# Mutating a minibinder against a molybdenum ABC transporter protein

The target is the molybdenum ABC transporter ATP-binding protein from Hyphomicrobiales, or possibly one domain of it.

Target sequence: MSTTLVARVLRHDTRYGLSTLFFGDGELRVPLVDAPAGSGVRVTICARDVSIALSRPMDVSITNRLPGTIVALEPLALPFVRIGFNLGSTVLDVLVTSESVERLGLEPHLNAWAMIKTVAIGKDAVEPHDLPRPRTWRGTDSPDREPT

Starting binder: SKKYRKKLKKKLKELFKEFLPGVESPNDLQYIFFLAKEIAKDVLEEYLEDNPEFKKKYGKEVEEKFEDYFNSLRKVFNKHIEELFEFVLEKNKQ

In silico complex, binder last:
């Protein structure tokens, strides 16, 4: 279970071996991408590598902290629950336990933060994407935006 | 503070001069938006490094407010991105 999003390289920080990517709903900090700034990329995020916090995470080692809204909870085979987490125009799949759902009171329409460790976005999770589609906010699509 | 505001204005003007003529899609405007955010963040970090007592006392709060501000701006920017794109294309034809 994973989510793929289309982003572009914003810049590199070779001192730390990291890159910053951007997409319509925010930014991602990833291990250094071998592509020039402005290049299109596809990023695959495993649902098991995403955590939920109910308040802005502070004093944590997790760099990728994306604000959003819970829009779905789907119970799976115990102990798993799939959460649909809306970032704006992208819905991120998140895998949590039913115990965590109950303990935190997770429910649809709740505002929260998705957390993704930079190291969880491995080299194989970021692939070239030659022609990122033009985007409007809220996910408007046009035929001219083909390579997303 | 006036020093840093002037520096920011200069860097943003240079950014727009370099990249606005090449805008061919709304995604190019998103690129410019996030580059502008990075410039603003770099100037803020420079201020904090130049003022270590202020950084120690208020640094976390200022960084959080900066991120909240730009998240709000990004939502407004995204809401109007098609209008902005059409305006930029019109200007680039002149």
């Amino acid at each position: 279970m994973s989510t793929t999003l289309v982003a572009r390289v914003l810049r590199h920080d070779t001192r730390y071996g990291l890159s910053t990517l951007f997409f319509g709903d925010g930014e991602l900090r990833v291990p250094l991408v071998d592509a020039p700034a402005g290049s299109g990329v596809r990023v695959t995020i495993c649902a098991r590598d995403v955590s939920i916090a109910l308040s802005r995470p502070m004093d944590v080692s997790i760099t990728n902290r994306l604000p959003g809204t819970i829009v779905a909870l789907e119970p799976l085979a115990l102990p798993f629950v799939r959460i649909g987490f809306n970032l704006g125009s992208t819905v991120l799949d998140v895998l949590v336990t039913s115990e965590s759902v109950e303990r935190l009171g997770l429910e649809p329409h709740l505002n929260a933060w998705a957390m993704i460790k930079t190291v969880a976005i491995g080299k194989d999770a970021v692939e070239p994407h030659d022609l990122p589609r033009p985007r409007t906010w809220r996910g408007t699509d046009s035929p001219d935006r083909e390579p997303t | 503070s006036k020093k840093y505001r002037k520096k920011l204005k200069k860097k943003l003007k240079e950014l727009f001069k370099e990249f606005l003529p090449g805008v061919e899609s709304p995604n190019d405007l998103q690129y410019i938006f996030f580059l502008a955010k990075e410039i603003a963040k770099d100037v803020l970090e420079e201020y904090l490094e130049d003022n270590p007592e202020f950084k120690k006392k208020y640094g976390k709060e200022v960084e959080e407010k900066f991120e909240d501000y730009f998240n709000s701006l990004r939502k407004v920017f995204n809401k109007h991105i098609e209008e902005l794109f059409e305006f930029v294309l019109e200007k680039n034809k002149q």

All structures and binding effects described here come from computation, not experiment.

## Helices 1 and 2

What happens when the binder changes L to I at position 15 and L to M at position 35? Predicted binding is improved, and this mutant becomes the parent sequence. L15 had no lasting contact, whereas I15 rests against target P143. L35 lay against target L10, while M35 brushes L10, S142 and P143. The pose shifts, bringing the binder onto target P134 and W137, so the gain may reflect a new seating more than either side chain.

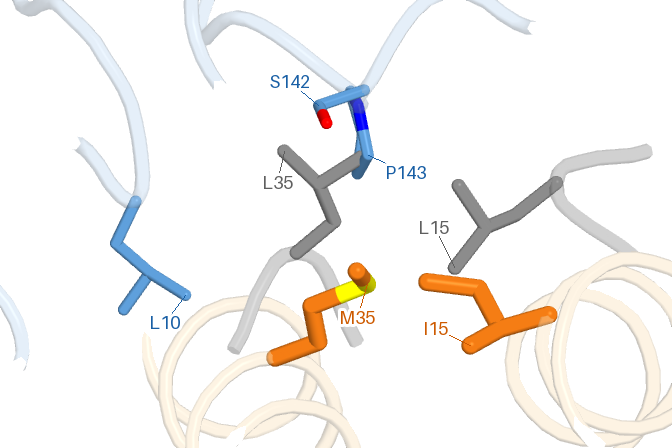
L to M at position 35 and L to I at position 15 near target L10, S142 and P143, with old side chains gray, new ones orange and target residues blue. The close-ups each come from a single predicted structure, whose polar contacts are dashed; the discussion ignores those that don't recur across predictions.

How does E to K at position 18 fare with F to Y at position 34? Predicted binding is essentially unchanged, so the parent sequence stays. Position 18 trades a faint touch on target T140 for one on D141. Y34 keeps the ring's contacts with target L10, F22, G26 and E27 and adds hydrogen bonds to the backbone of F23 and G26, without a net benefit.

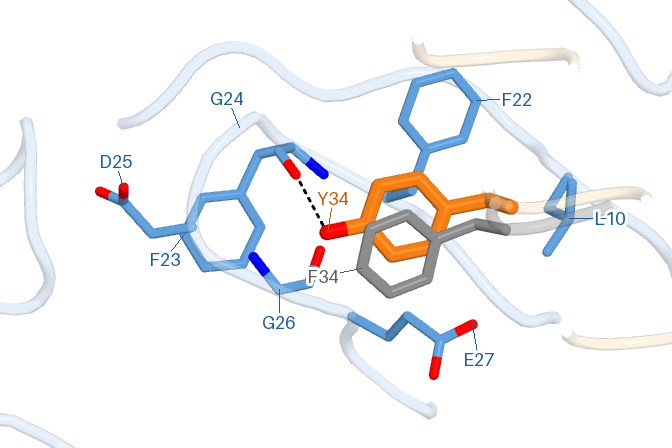
F to Y at position 34, with target L10, F22, F23, G26 and E27.

What about E to L at position 24, in a binder loop, with Y to L at position 31? The mutant scores far below the parent sequence, and no reliable pose emerges. E24 lay against target P134. Y31 nestled among target R8, L10, F22, G38 and W137 and hydrogen-bonded to the G38 backbone. Leucine has neither the broad ring nor the hydroxyl, a plausible cause, though the loop mutation may contribute.

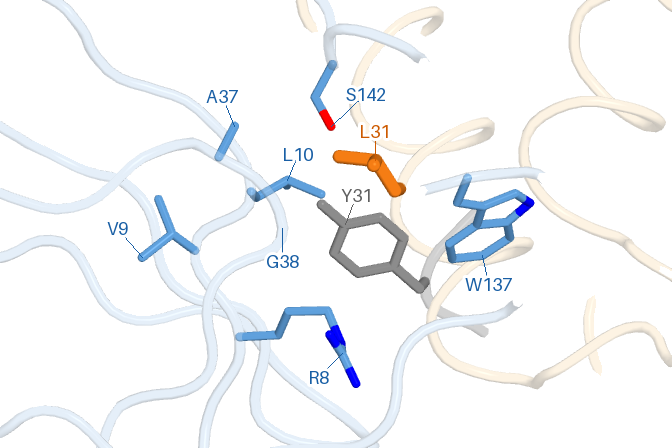
Y to L at position 31, overlaid on the parent pose near target R8, L10, G38 and W137.

## Helices 2 and 3

Suppose the binder takes E to K at position 38 and K to E at position 60? Predicted binding is greatly reduced, and the binder cannot be placed with confidence. E38 formed a salt bridge with target R11, and K60 one with target D59. Each reversal would put like charges together where opposite ones had paired.

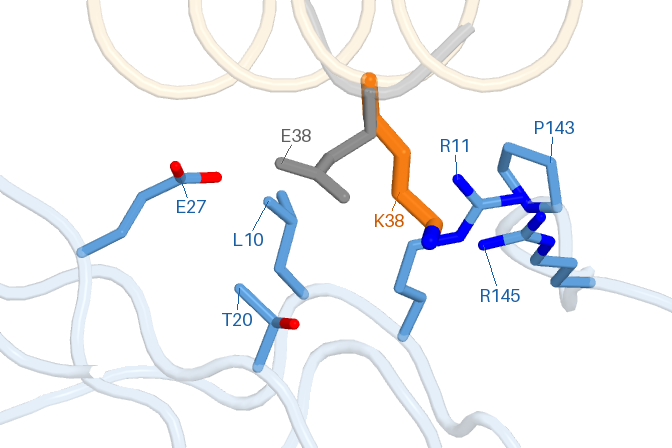
E to K at position 38, overlaid on the parent pose near target L10, R11 and E27.

And if E to K at position 38 comes with R to E at position 74? This mutant also falls far below the parent sequence, with an uncertain pose. R74 rested against target D25, which a glutamate could repel. The shared lysine facing target R11 is a natural suspect in both losses, but it is never tested alone.

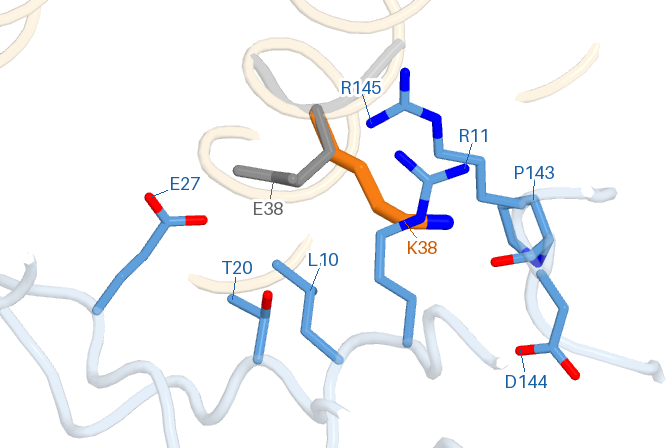
E to K at position 38, set on the parent pose with target R11, E27 and R145.

What follows from M to A at position 35 and E to D at position 67? Predicted binding drops sharply. A35 still grazes target L10 but cannot reach S142 or P143, and D67 loses a light contact with target R56. Binder E24 and D28 also leave target P134. Those light contacts seem too small to explain the drop, though they may help hold the pose.

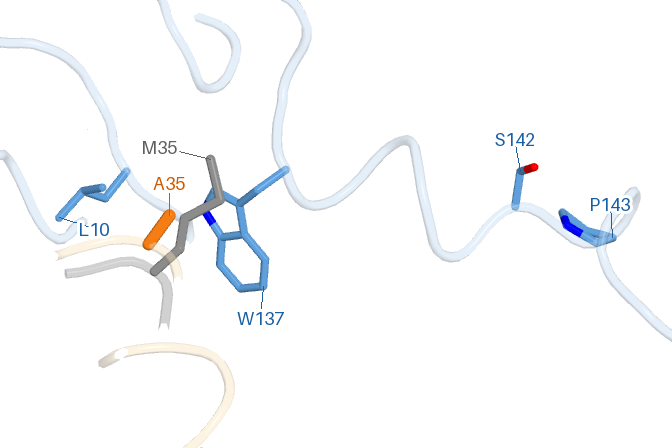
M to A at position 35, with target L10, S142 and P143.

How does the binder respond to E to K at position 18, E to M at position 64 and N to L at position 71? The mutant scores above the parent sequence and replaces it. K18 skims target T140, as E18 did. M64 gives up salt bridges with target R56 and R65 but stays against M58, while binder E67 now pairs with R56. L71 brushes target W113 as well as P67. Nonpolar side chains plausibly suit these nonpolar neighbours, although no single mutation can take the credit.

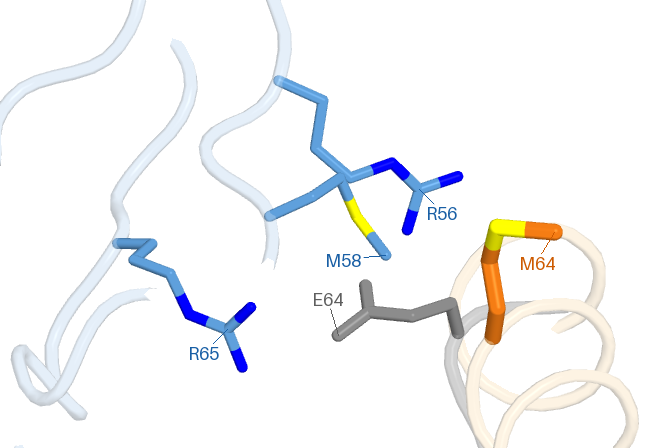
E to M at position 64, with target R56, M58 and R65.

## Helix 2 and its neighbours in helix 1

What does Q to K at position 30 do alongside F to Y at position 34? Predicted binding is improved, and both mutations enter the parent sequence. Old and new residues touch the same partners: target F22 for position 30, and F22, G26 and E27 for position 34. The contacts therefore do not explain the gain. Y34 appeared earlier in a neutral mutant, but with a different partner mutation and parent.

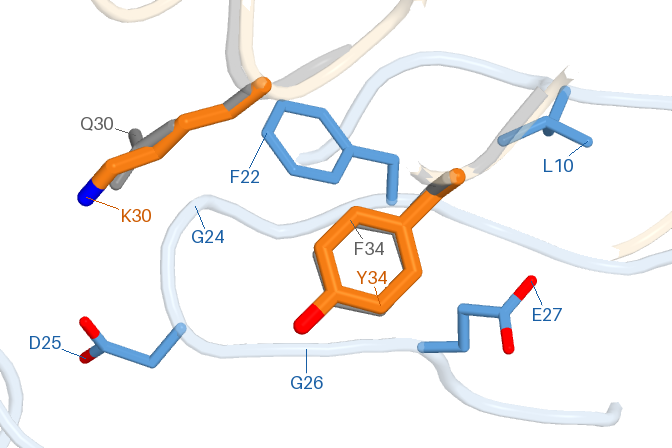
F to Y at position 34 and Q to K at position 30, with target F22, G26 and E27.

Where do F to Y at position 19 and E to H at position 38 lead? The mutant scores about level with the parent sequence, which is retained. Y19 keeps the contact and backbone hydrogen bond with target W137. H38 loses the salt bridge to target R11 but still lies against it, and hydrogen-bonds to target E27. Replacing an acid next to E27 may offset the lost bridge.

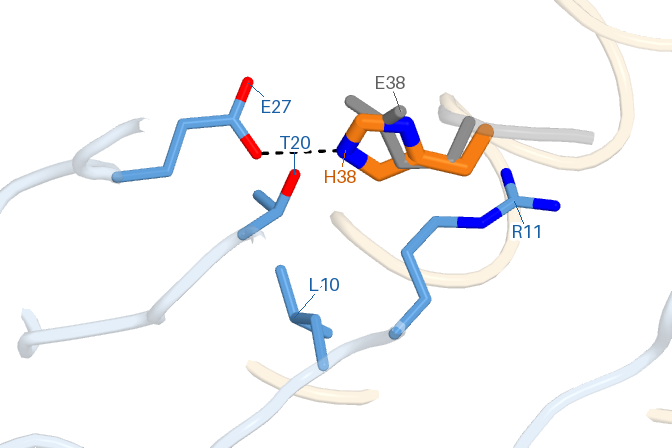
E to H at position 38, with target L10, R11 and E27.

What comes of P to K at position 26 and I to V at position 32? Predicted binding hardly moves, and neither mutation is kept. Position 26 has no persistent target contact either way. V32 meets target W137 just as I32 did, so a slightly smaller branched side chain seems sufficient.

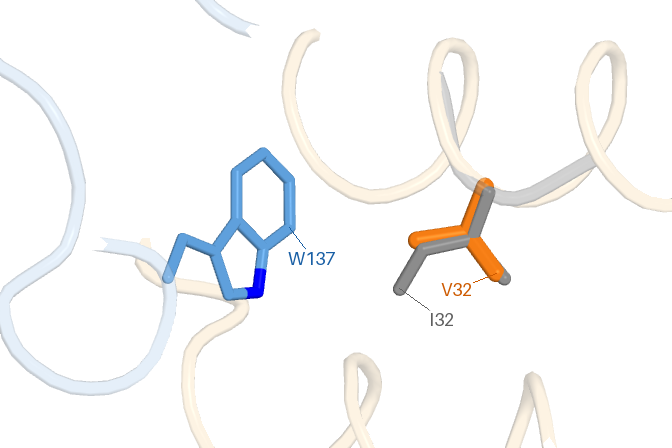
I to V at position 32, with target W137.

What if R to K at position 74 joins F to Y at position 19 and E to H at position 38? Predicted binding is again unchanged, as is the parent sequence. Y19 stays on target W137, and H38 hydrogen-bonds to both R11 and E27 of the target. K74 preserves arginine's hydrogen bond to the target D25 backbone, suggesting that either basic residue serves.

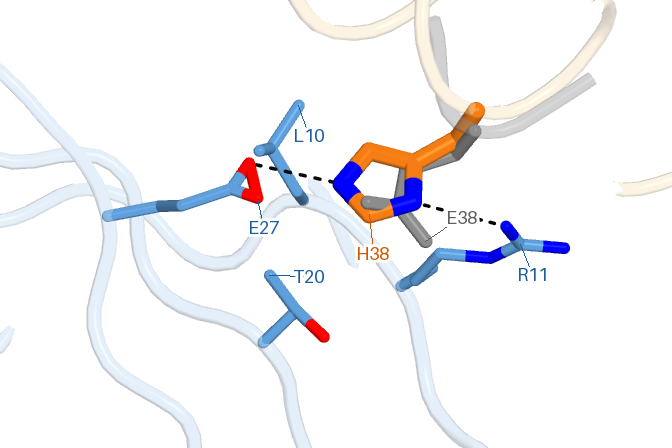
E to H at position 38, with target R11, T20 and E27.

How do F to L at position 19 and M to V at position 35 compare? This mutant scores below the parent sequence. L19 retains the contacts with target W137 and T140. M35 had settled against target S142 and P143, whereas V35 only grazes L10. As with alanine, short reach at position 35 may be costly, though binder E67 also loses its salt bridges to target R56 and R65.

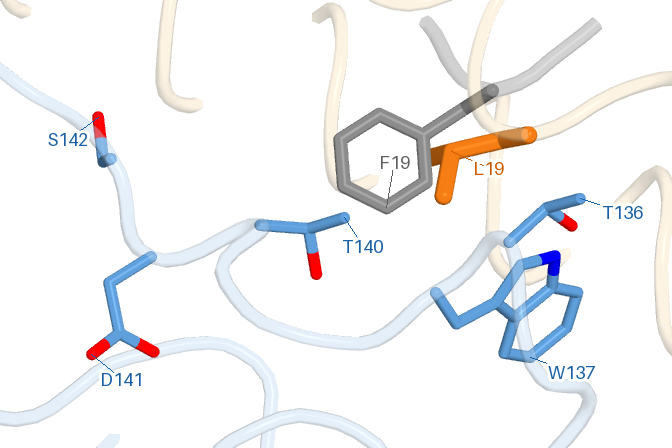
F to L at position 19, with target W137 and T140.

What is the effect of G to I at position 22 with K to Y at position 30? Predicted binding is much reduced. Binder G22 sat lightly against target P134, T136 and W137. I22 presses on T136, and binder F19 loses its backbone hydrogen bond to W137, perhaps because the added bulk pushes this segment away. Y30 keeps target F22 and adds G24, so the visible disruption is nearer position 22.

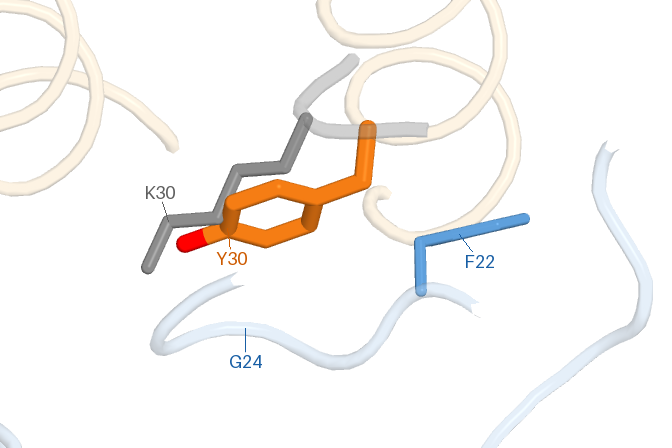
K to Y at position 30, with target F22 and G24.

What results from I to V at position 32, M to L at position 35 and E to H at position 38? The mutant roughly ties with the parent sequence and is set aside. V32 holds target W137, and H38 again hydrogen-bonds to E27. L35 leaves target S142 and P143 but sits firmly against L10. Position 35 thus seems to accept a side chain long enough to engage either surface.

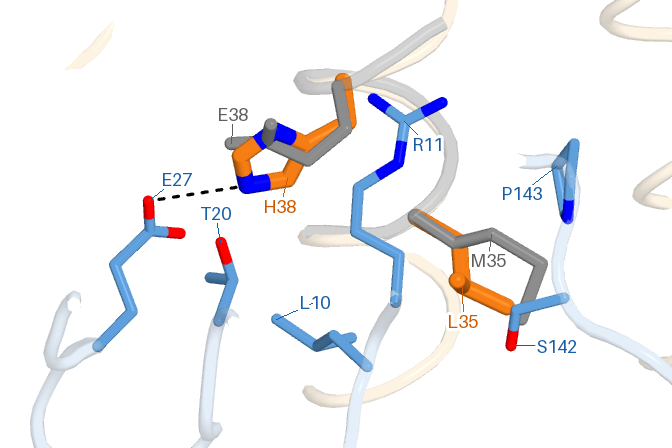
E to H at position 38 and M to L at position 35, with target L10, R11, E27, S142 and P143.

## The end of helix 2, and helix 3

How does the binder fare with E to K at position 45, D to E at position 50 and L to H at position 71? Predicted binding is reduced. K45 forfeits the salt bridge with target R145, while position 50 stays clear of the target. The more polar H71 lies against target P67 instead of W113. Losing either the charge pair or the nonpolar contact could account for the decline.

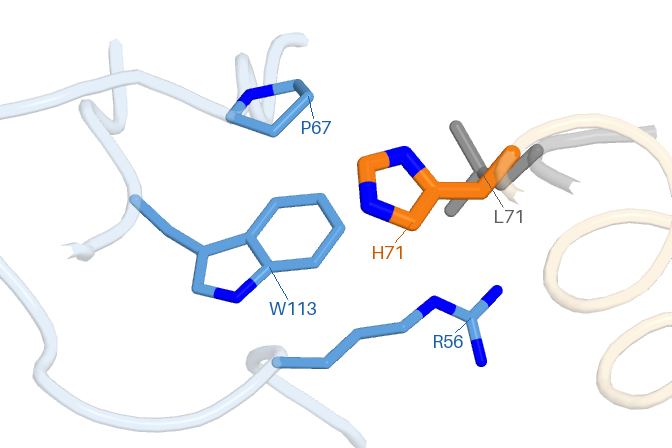
L to H at position 71, with target R56, P67 and W113.

## Around target W137

What happens with F to L at position 19 and I to Y at position 32? The mutant lands far below the parent sequence. Both positions leave target W137: L19 now touches T136, and Y32 hydrogen-bonds to it. Since L19 kept W137 in an earlier mutant, the bulky tyrosine is the likelier cause of the rearrangement.

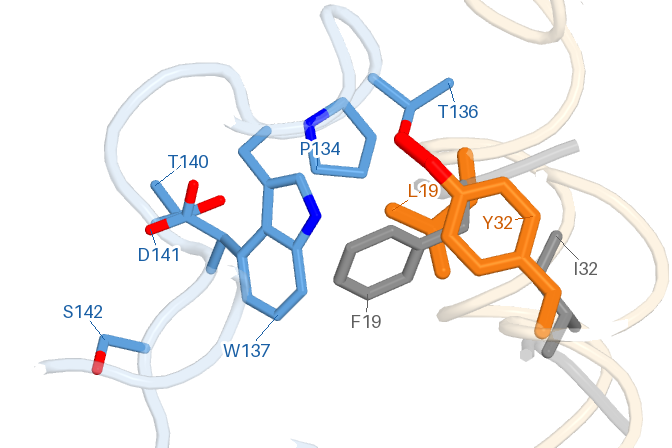
F to L at position 19 and I to Y at position 32, with target T136, W137 and T140.

What about G to V at position 22 with N to E at position 27? Predicted binding weakens. E27 of the binder touches target F22, as N27 did. V22 meets target P134, and binder F19 again loses its hydrogen bond to W137. Both branched replacements coincide with that loss, suggesting that glycine leaves necessary room.

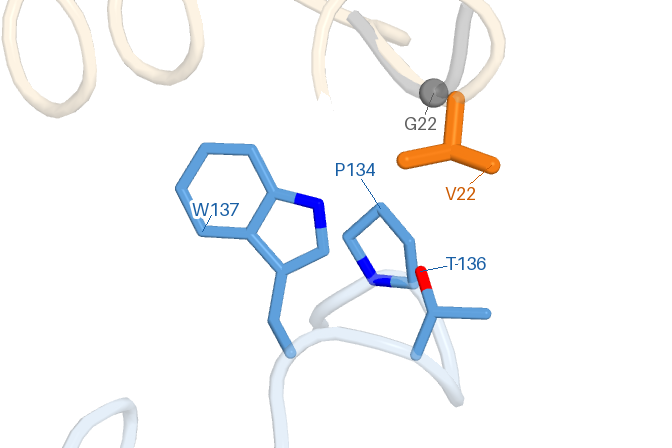
G to V at position 22, with target P134, T136 and W137.

Where do F to Y at position 19, Y to Q at position 31 and E to D at position 45 leave the binder? It scores far below the parent sequence. Q31 still touches target L10, F22 and W137, but loses R8 and the hydrogen bonds to S142 and the V9 backbone. D45 no longer reaches target R145, and Y19 loses its backbone hydrogen bond to W137. Y19 was tolerated before, which points toward the other mutations.

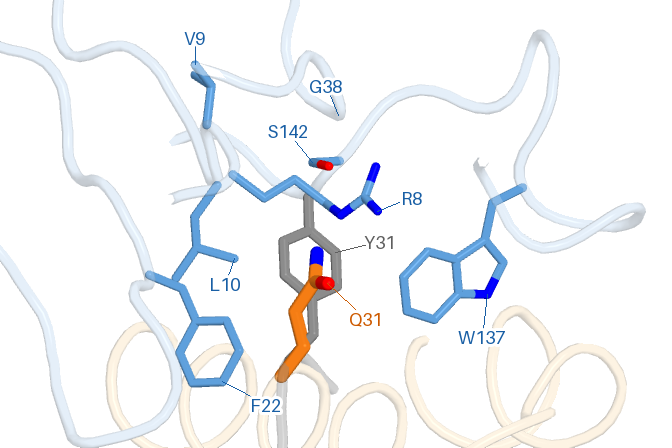
Y to Q at position 31, with target R8, V9, L10, F22, W137 and S142.

## The whole interface

The best design carries I15, K18, K30, Y34, M35, M64 and L71. It scores far above the starting binder, with a confidently predicted interface.

Final binder: SKKYRKKLKKKLKEIFKKFLPGVESPNDLKYIFYMAKEIAKDVLEEYLEDNPEFKKKYGKEVEMKFEDYFLSLRKVFNKHIEELFEFVLEKNKQ

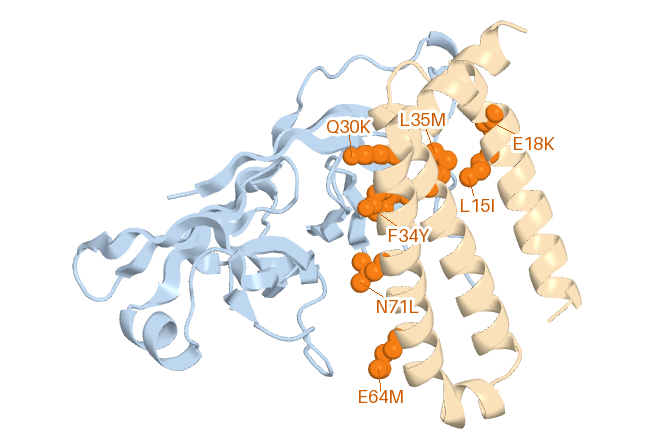
The final complex, with the target pale blue, the binder pale orange and side chains that differ from the start as orange spheres.

The predictions favor aromatic residues on binder helix 2: Y31 among target R8, L10, F22 and W137, and Y34 against F22, G26 and E27. Around target W137, they favor an aromatic residue at binder position 19, glycine at 22 and isoleucine or valine at 32. Position 35 suits methionine or leucine, and on helix 3 nonpolar M64 and L71 meet target M58 and W113.

Complementary charges complete the modelled interface. Binder E38 and D42 pair with target R11, E45 with R145, E67 and D68 with R56, K37 with E27, and K60 with D59. Histidine is tolerated at 38, and lysine at 74.

Because mutations came in groups, the cautions are inferences. The predictions argue against reversing the charges at 38, 45, 60 or 74, removing the ring at 31, shrinking 35 to valine or alanine, and adding bulk at 22 or 32.